Substitutions in a minibinder against a muconolactone isomerase domain protein

The starting design is a helical minibinder of 91 residues. It rests its first two helices against its target, a bacterial muconolactone isomerase domain-containing protein.

Target sequence: MKFLVLFRMELALLSGEMATAVARMPRYAGPLEEKGKVLARYHLVGQHGGAWIYDVGSNEELERLLAMSPVYNFARYEIHPLADMPDPAAGLTEMPG

Starting binder sequence: MTKLAILLVVIYLMSDDEELKELAFRLLEKVVDAEDKGFGPEDISDKDIEDIIYALEEFINNHDFSDNPKLYKEFRSMLEEYKEILRKRRQ

Modelled complex:
């Protein structure tokens, strides 16, 4: 199951704890990328946040992985479940003619 | 070094200079690691002090603080603090 997870850092919460959390994101992200639980990570252009693609087995797994993020308490989250899109061109390519 | 870490994350999040953002993040990791070990500014290498000064000065000189003069003062104060630390080490 794939999810587009958008998060934006809440600068009103800027603190030593938030700075520590940001510094620790590679320790959180690295193992998840190695396990295939995070497929891609992007910065949100013009915003203080990220767009990550999670690939997990359940909503419960996603919730657990997000709660483990060092920045979970310092960011606002949007969760967008994703589905595969059928390739329209593949159907046309296989048609005779 | 909590105040420094806060300003380094500001540089990382708000700078439009990718090299400066990368430097700020590397410095942030070092500072947080040092704090975890109970270290203070006296335990930071001269090279890292120089990199901290460079990062603060570059951000001060290139960021528009018009809407946040309090933040400007915090960056200026931190810059002067670390310049003084380096000056004292060289006496």
């Amino acid at each position: 199951m794939k999810f587009l997870v958008l998060f934006r850092m809440e600068l009103a919460l800027l603190s030593g704890e938030m700075a520590t959390a940001v510094a620790r994101m590679p320790r959180y992200a690295g193992p998840l990328e190695e396990k295939g639980k995070v497929l891609a990570r992007y910065h949100l252009v013009g915003q203080h946040g990220g767009a990550w693609i999670y690939d997990v087995g359940s909503n419960e797994e996603l919730e657990r992985l997000l709660a483990m993020s060092p920045v979970y308490n310092f960011a606002r989250y949007e969760i967008h479940p994703l589905a595969d899109m059928p390739d329209p061109a593949a159907g046309l390519t296989e048609m005779p003619g | 070094m909590t105040k420094l870490a806060i300003l380094l994350v500001v540089i990382y999040l708000m700078s439009d200079d990718e090299e400066l953002k990368e430097l700020a993040f590397r410095l942030l990791e070092k500072v947080v690691d040092a704090e975890d070990k109970g270290f203070g500014p006296e335990d930071i290498s001269d090279k890292d002090i120089e990199d901290i000064i460079y990062a603060l000065e570059e951000f001060i000189n290139n960021h528009d603080f018009s809407d946040n003069p309090k933040l400007y003062k915090e960056f200026r104060s931190m810059l002067e603090e670390y310049k003084e630390i380096l000056r004292k080490r060289r006496q």

The binder's first helix lies along the target's Leu14 to Val22 and reaches its His48. The second follows the target helix from Thr20 to Pro26, where binder Asp36 forms a salt bridge with target Arg24. All structures and binding effects here are computed estimates, and only experiments could confirm them. Each design is compared with the baseline, the best design up to that point.

The first design has glutamate in place of Leu13, a first-helix residue that makes a backbone hydrogen bond with target His48. Predicted affinity decreases, and the binder has no reliable placement. The target's Met9, Leu11 and Met18 are nearby, so a charge is probably unwelcome in these greasy surroundings.

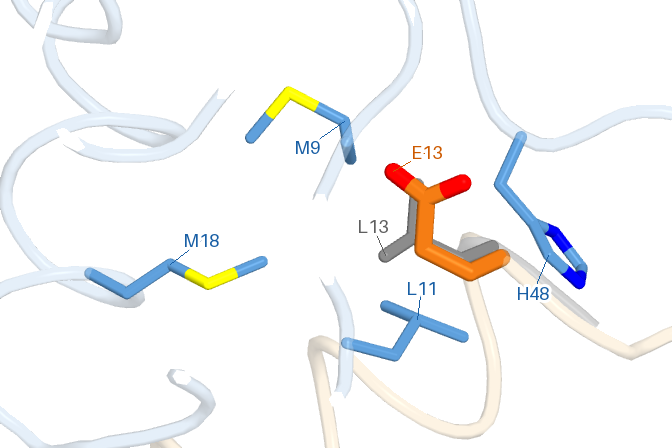
Glutamate in place of Leu13 near target Met9, Leu11, Met18 and His48, with the old side chain gray, the new one orange and target residues blue. Only one of the repeated predictions is pictured each time, with dashes for its possible hydrogen bonds; the text counts only contacts that most of the models share.

Next comes tyrosine in place of Glu18, in the second helix, where the glutamate has no lasting target contact. Predicted affinity rises, and this becomes the baseline. Tyr18 lies against target His43, plausibly because an aromatic ring offers histidine a broad surface.

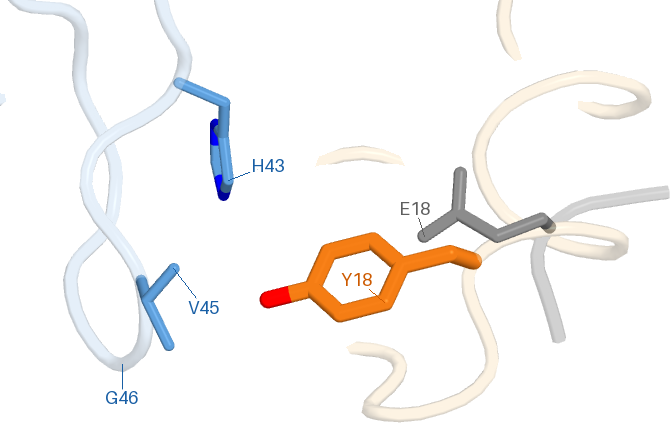
Tyrosine in place of Glu18, with target His43, Val45 and Gly46.

Ile53 sits in the third helix, away from the interface. With valine in its place, predicted affinity is essentially unchanged. The valine does not reach the target either, and the baseline stands.

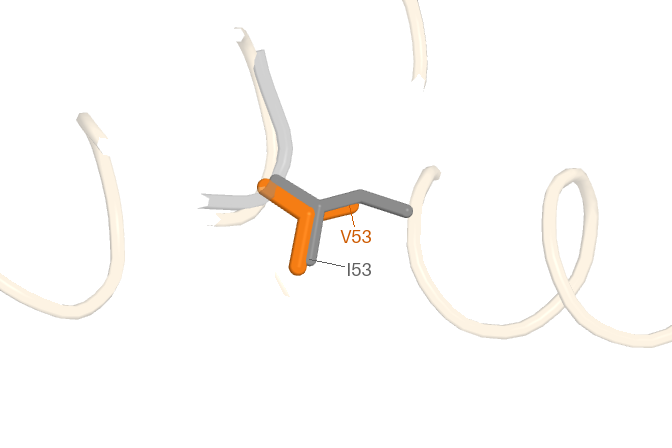
Valine in place of Ile53, with no target residue close enough to draw.

Glutamate in place of Arg90 reverses a fourth-helix charge that has no partner on the target. The design scores level with the baseline and is not kept. Glu90 is likewise out of reach.

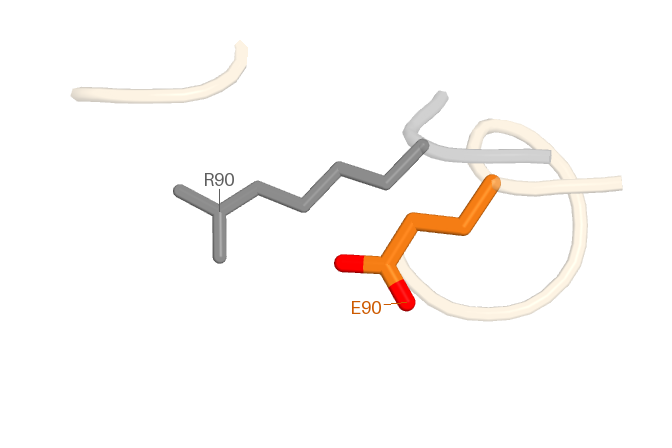
Glutamate in place of Arg90, with no target residue nearby.

Leu28, in the second helix, nestles against target Ala19, Val22 and Ala23. With phenylalanine in its place, predicted affinity falls sharply. No dependable binding arrangement emerges, which suggests that the ring is too bulky where the helices meet so closely.

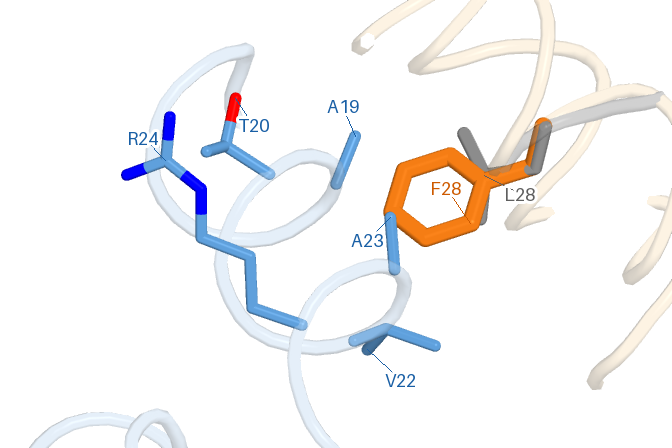
Phenylalanine in place of Leu28, overlaid on the baseline pose, with target Ala19, Thr20, Val22, Ala23 and Arg24.

The next design combines threonine in place of Val9, methionine in place of Leu13 and glutamine in place of Lys21. In the baseline, Val9 touches target Ala19 and Val22, Leu13 meets target Met9 and His48, and Lys21 leans on target His43. It scores below the baseline. Met13 keeps the leucine's contacts and adds target Leu11 and Met18, while Thr9 trades target Val22 for Leu14. Gln21 and Tyr18 lose target His43, and Val10 loses target Leu14. These losses may outweigh the gains, but no single substitution can be blamed.

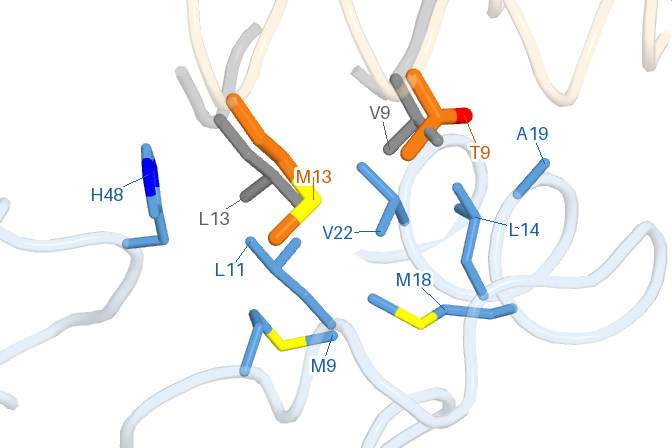
Methionine in place of Leu13 and threonine in place of Val9, with target Met9, Leu11, Leu14, Met18, Ala19, Val22 and His48.

Alanine in place of Val10 shortens a first-helix side chain that touches target Leu14. Predicted affinity increases, and the substitution is carried forward. Ala10 touches the same leucine, so the contacts do not explain the gain. Alanine's greater preference for helices may contribute.

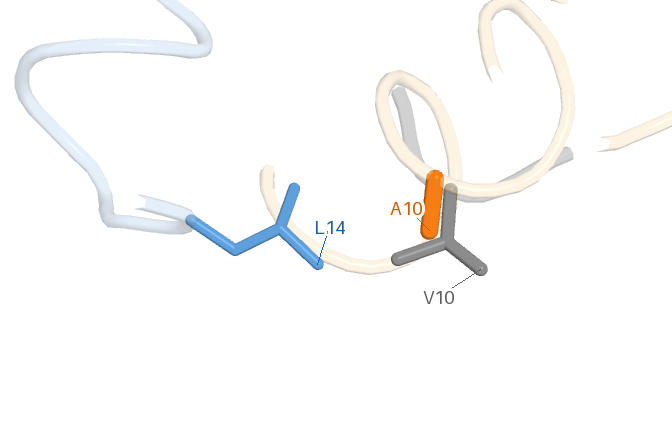
Alanine in place of Val10, beside target Leu14.

Another design has alanine in place of Val9, methionine in place of Phe25 and alanine in place of Glu80. Val9 contacts target Ala19 and Val22, Phe25 covers target Val22 and Pro26, and Glu80 lies off the interface in the fourth helix. The design scores above the baseline and replaces it. Met25 retains the phenylalanine's partners, Ala9 keeps only target Ala19, and Ala80 touches no target residue. Ala10 loses target Leu14, and Leu28 loses target Ala19. Smaller or more flexible side chains may let the helices settle better, though the credit belongs to the group.

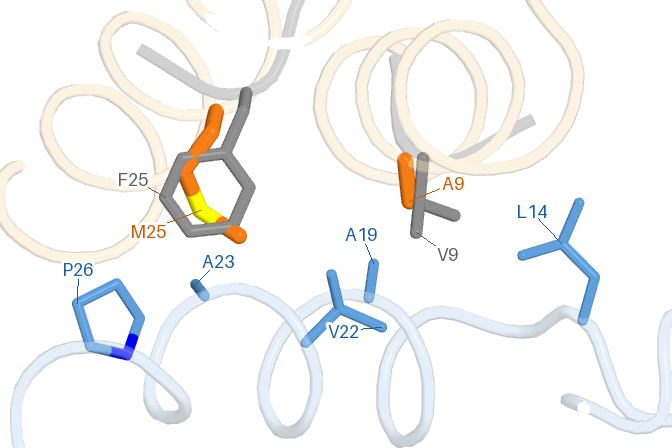
Methionine in place of Phe25 and alanine in place of Val9, with target Leu14, Ala19, Val22, Ala23 and Pro26.

Now take leucine in place of Ile6, leucine in place of Ala9 and glutamate in place of Asp33. Ile6 rests on the target's Leu14, Ser15 and Gly16, Ala9 touches its Ala19, and Asp33 forms salt bridges with its Arg24 and Arg27. Predicted affinity decreases steeply, and the binder's position becomes uncertain. Crowding at position 9 is one possible cause, but the substitutions cannot be separated.

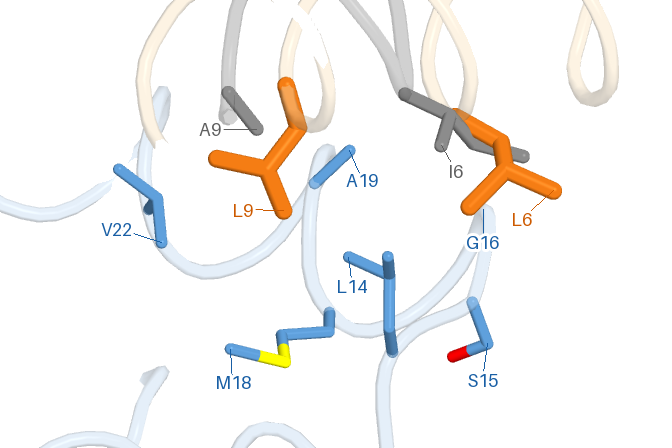
Leucine in place of both Ile6 and Ala9, with target Leu14, Ser15, Gly16, Met18, Ala19 and Val22.

The following design has asparagine in place of Ile6, isoleucine in place of Met25 and phenylalanine in place of Glu29. Ile6 covers target Leu14 to Gly16, Met25 meets target Val22 and Pro26, and Glu29 also touches that proline. It scores far below the baseline, with no trustworthy pose. Lost nonpolar packing at position 6 or awkward shapes near the proline could each be responsible.

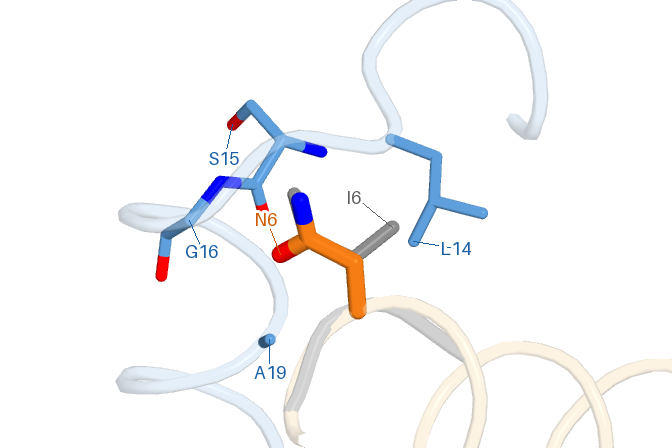
Asparagine in place of Ile6, overlaid on the baseline pose, with target Leu14, Ser15, Gly16 and Ala19.

Histidine in place of Glu58 alters a third-helix position with no target contact. Predicted affinity holds about steady, and the baseline stays. The histidine is also too distant to take part.

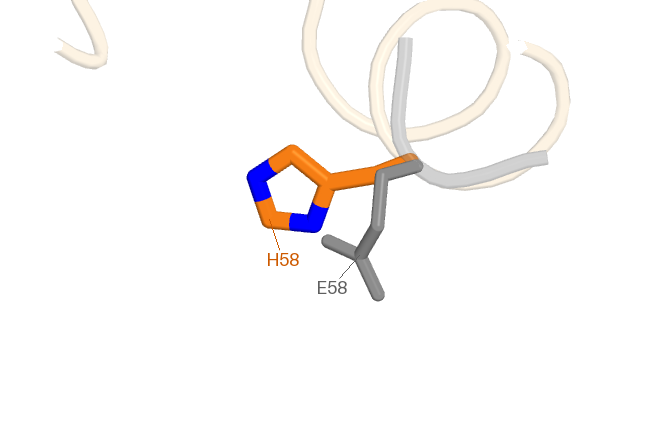
Histidine in place of Glu58, with no target residue in range.

Val32, in the second helix, fits against target Thr20 and Ala23. Tyrosine in its place makes predicted affinity fall a long way. Tyr32 keeps those contacts, reaches target Arg27 and hydrogen bonds to target Arg24, while Leu13 gains target Val22. However, Asp33 and Asp36 both lose their salt bridges to that Arg24. The ring probably disrupts charge pairs worth more than its new contacts.

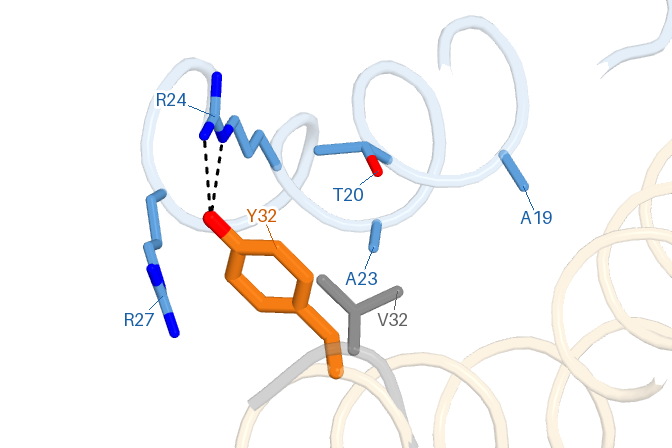
Tyrosine in place of Val32, with target Ala19, Thr20, Ala23, Arg24 and Arg27.

Consider valine in place of Thr2, aspartate in place of Glu22 and lysine in place of Asp33. Thr2 grazes target Gly16, Glu22 brushes target His43, and Asp33 pairs with target Arg24 and Arg27. Predicted affinity falls. Val2 remains in marginal contact, while Asp22 and Lys33 have no steady partner. A positive lysine facing arginines is the likeliest cause, although it is not tested alone.

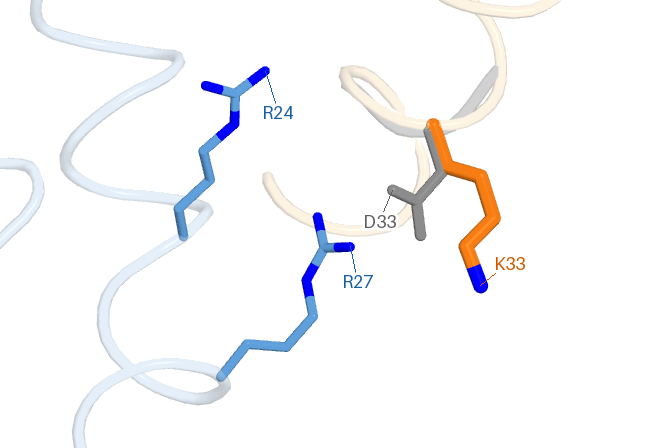
Lysine in place of Asp33, with target Arg24 and Arg27.

Valine in place of Ile6 trims the side chain lying over target Leu14, Ser15 and Gly16. The design scores about the same as the baseline, which is retained. Val6 gives up only the glycine, so that contact appears dispensable.

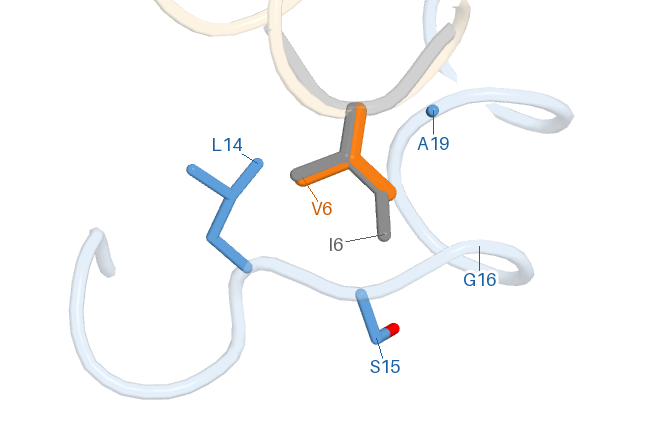
Valine in place of Ile6, with target Leu14, Ser15, Gly16 and Ala19.

With asparagine in place of Met25, which spans target Val22 and Pro26, predicted affinity decreases greatly. Asn25 only skims the valine and misses the proline, although Leu28 regains target Ala19. A short polar side chain probably cannot cover this hydrophobic patch as methionine or phenylalanine does.

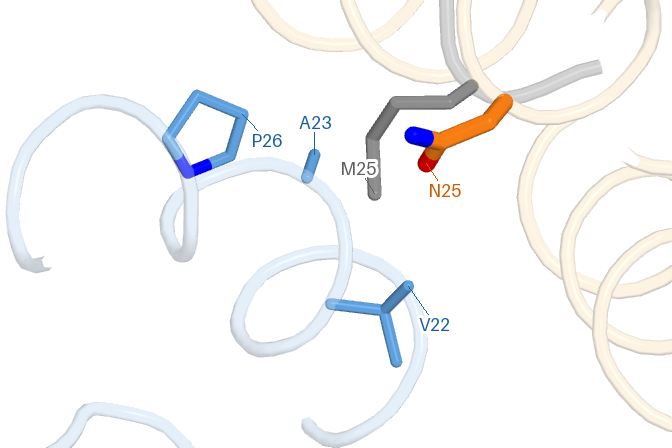
Asparagine in place of Met25, with target Val22, Ala23 and Pro26.

Tyr12, in the first helix, lies against target Val22 and His43. The design with tryptophan in its place scores far below the baseline. Trp12 keeps both partners and Leu28 regains target Ala19, but Asp33 loses its salt bridge to target Arg24. The larger ring may shift the binder, though the contacts only partly explain so large a loss.

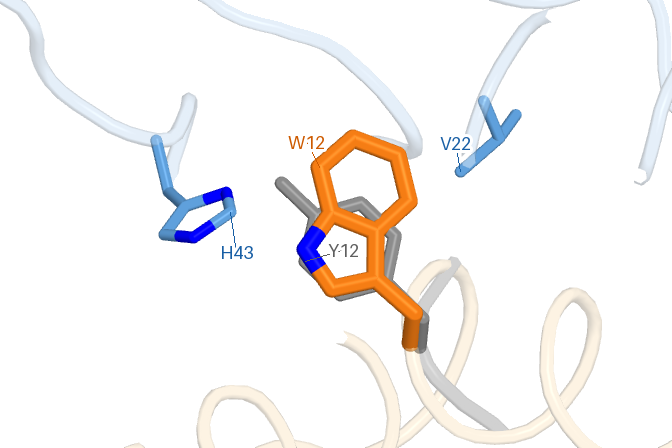
Tryptophan in place of Tyr12, with target Val22 and His43.

Tryptophan in place of Val32 again changes the residue facing target Thr20 and Ala23. Predicted affinity falls heavily. Trp32 preserves those contacts, but Asp33 and Asp36 both lose target Arg24. The same happens with tyrosine, which suggests that bulk here interferes with the salt bridges.

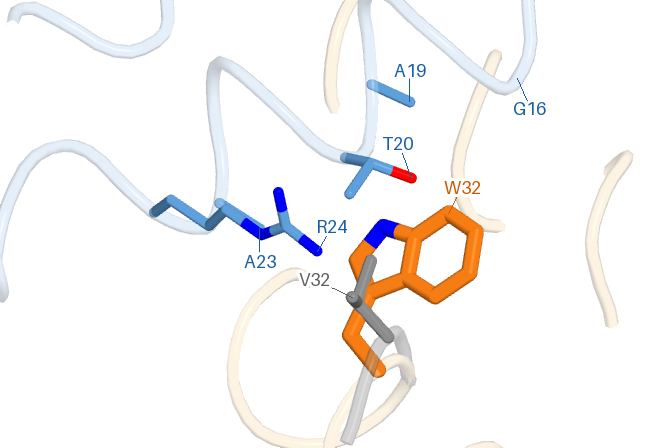
Tryptophan in place of Val32, with target Gly16, Ala19, Thr20, Ala23 and Arg24.

The best design overall carries alanine in place of Val9, Val10 and Glu80, tyrosine in place of Glu18 and methionine in place of Phe25. Its predicted affinity is far above that of the start, and its interface is modelled with confidence.

Final binder sequence: MTKLAILLAAIYLMSDDYELKELAMRLLEKVVDAEDKGFGPEDISDKDIEDIIYALEEFINNHDFSDNPKLYKEFRSMLAEYKEILRKRRQ

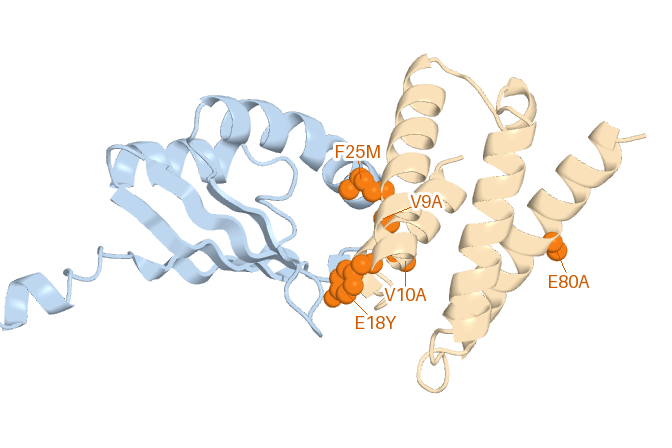
The final complex, with the target pale blue, the binder pale orange and side chains that differ from the start as orange spheres.

Against this target, the predictions favor a close-fitting, largely nonpolar face on the first two helices. Binder position 6 takes isoleucine or valine against target Leu14 and Ser15. Alanine suits position 10 and, on evidence from a combined design, position 9. Leu13 meets target Met9 and Leu11 while its backbone bonds to target His48, which Met14 also touches. Tyr12, Tyr18 and Lys21 gather around target His43. Met25, Leu28 and Val32 supply moderately sized hydrophobic side chains along the target helix, and Asp33 and Asp36 supply negative charge for its arginines.

The predictions disfavor a negative charge at binder position 13, a short polar residue at 25, tryptophan at 12, aromatic rings at 28 or 32 and, less certainly, a positive charge at 33. The single substitutions tried far from the interface make little predicted difference.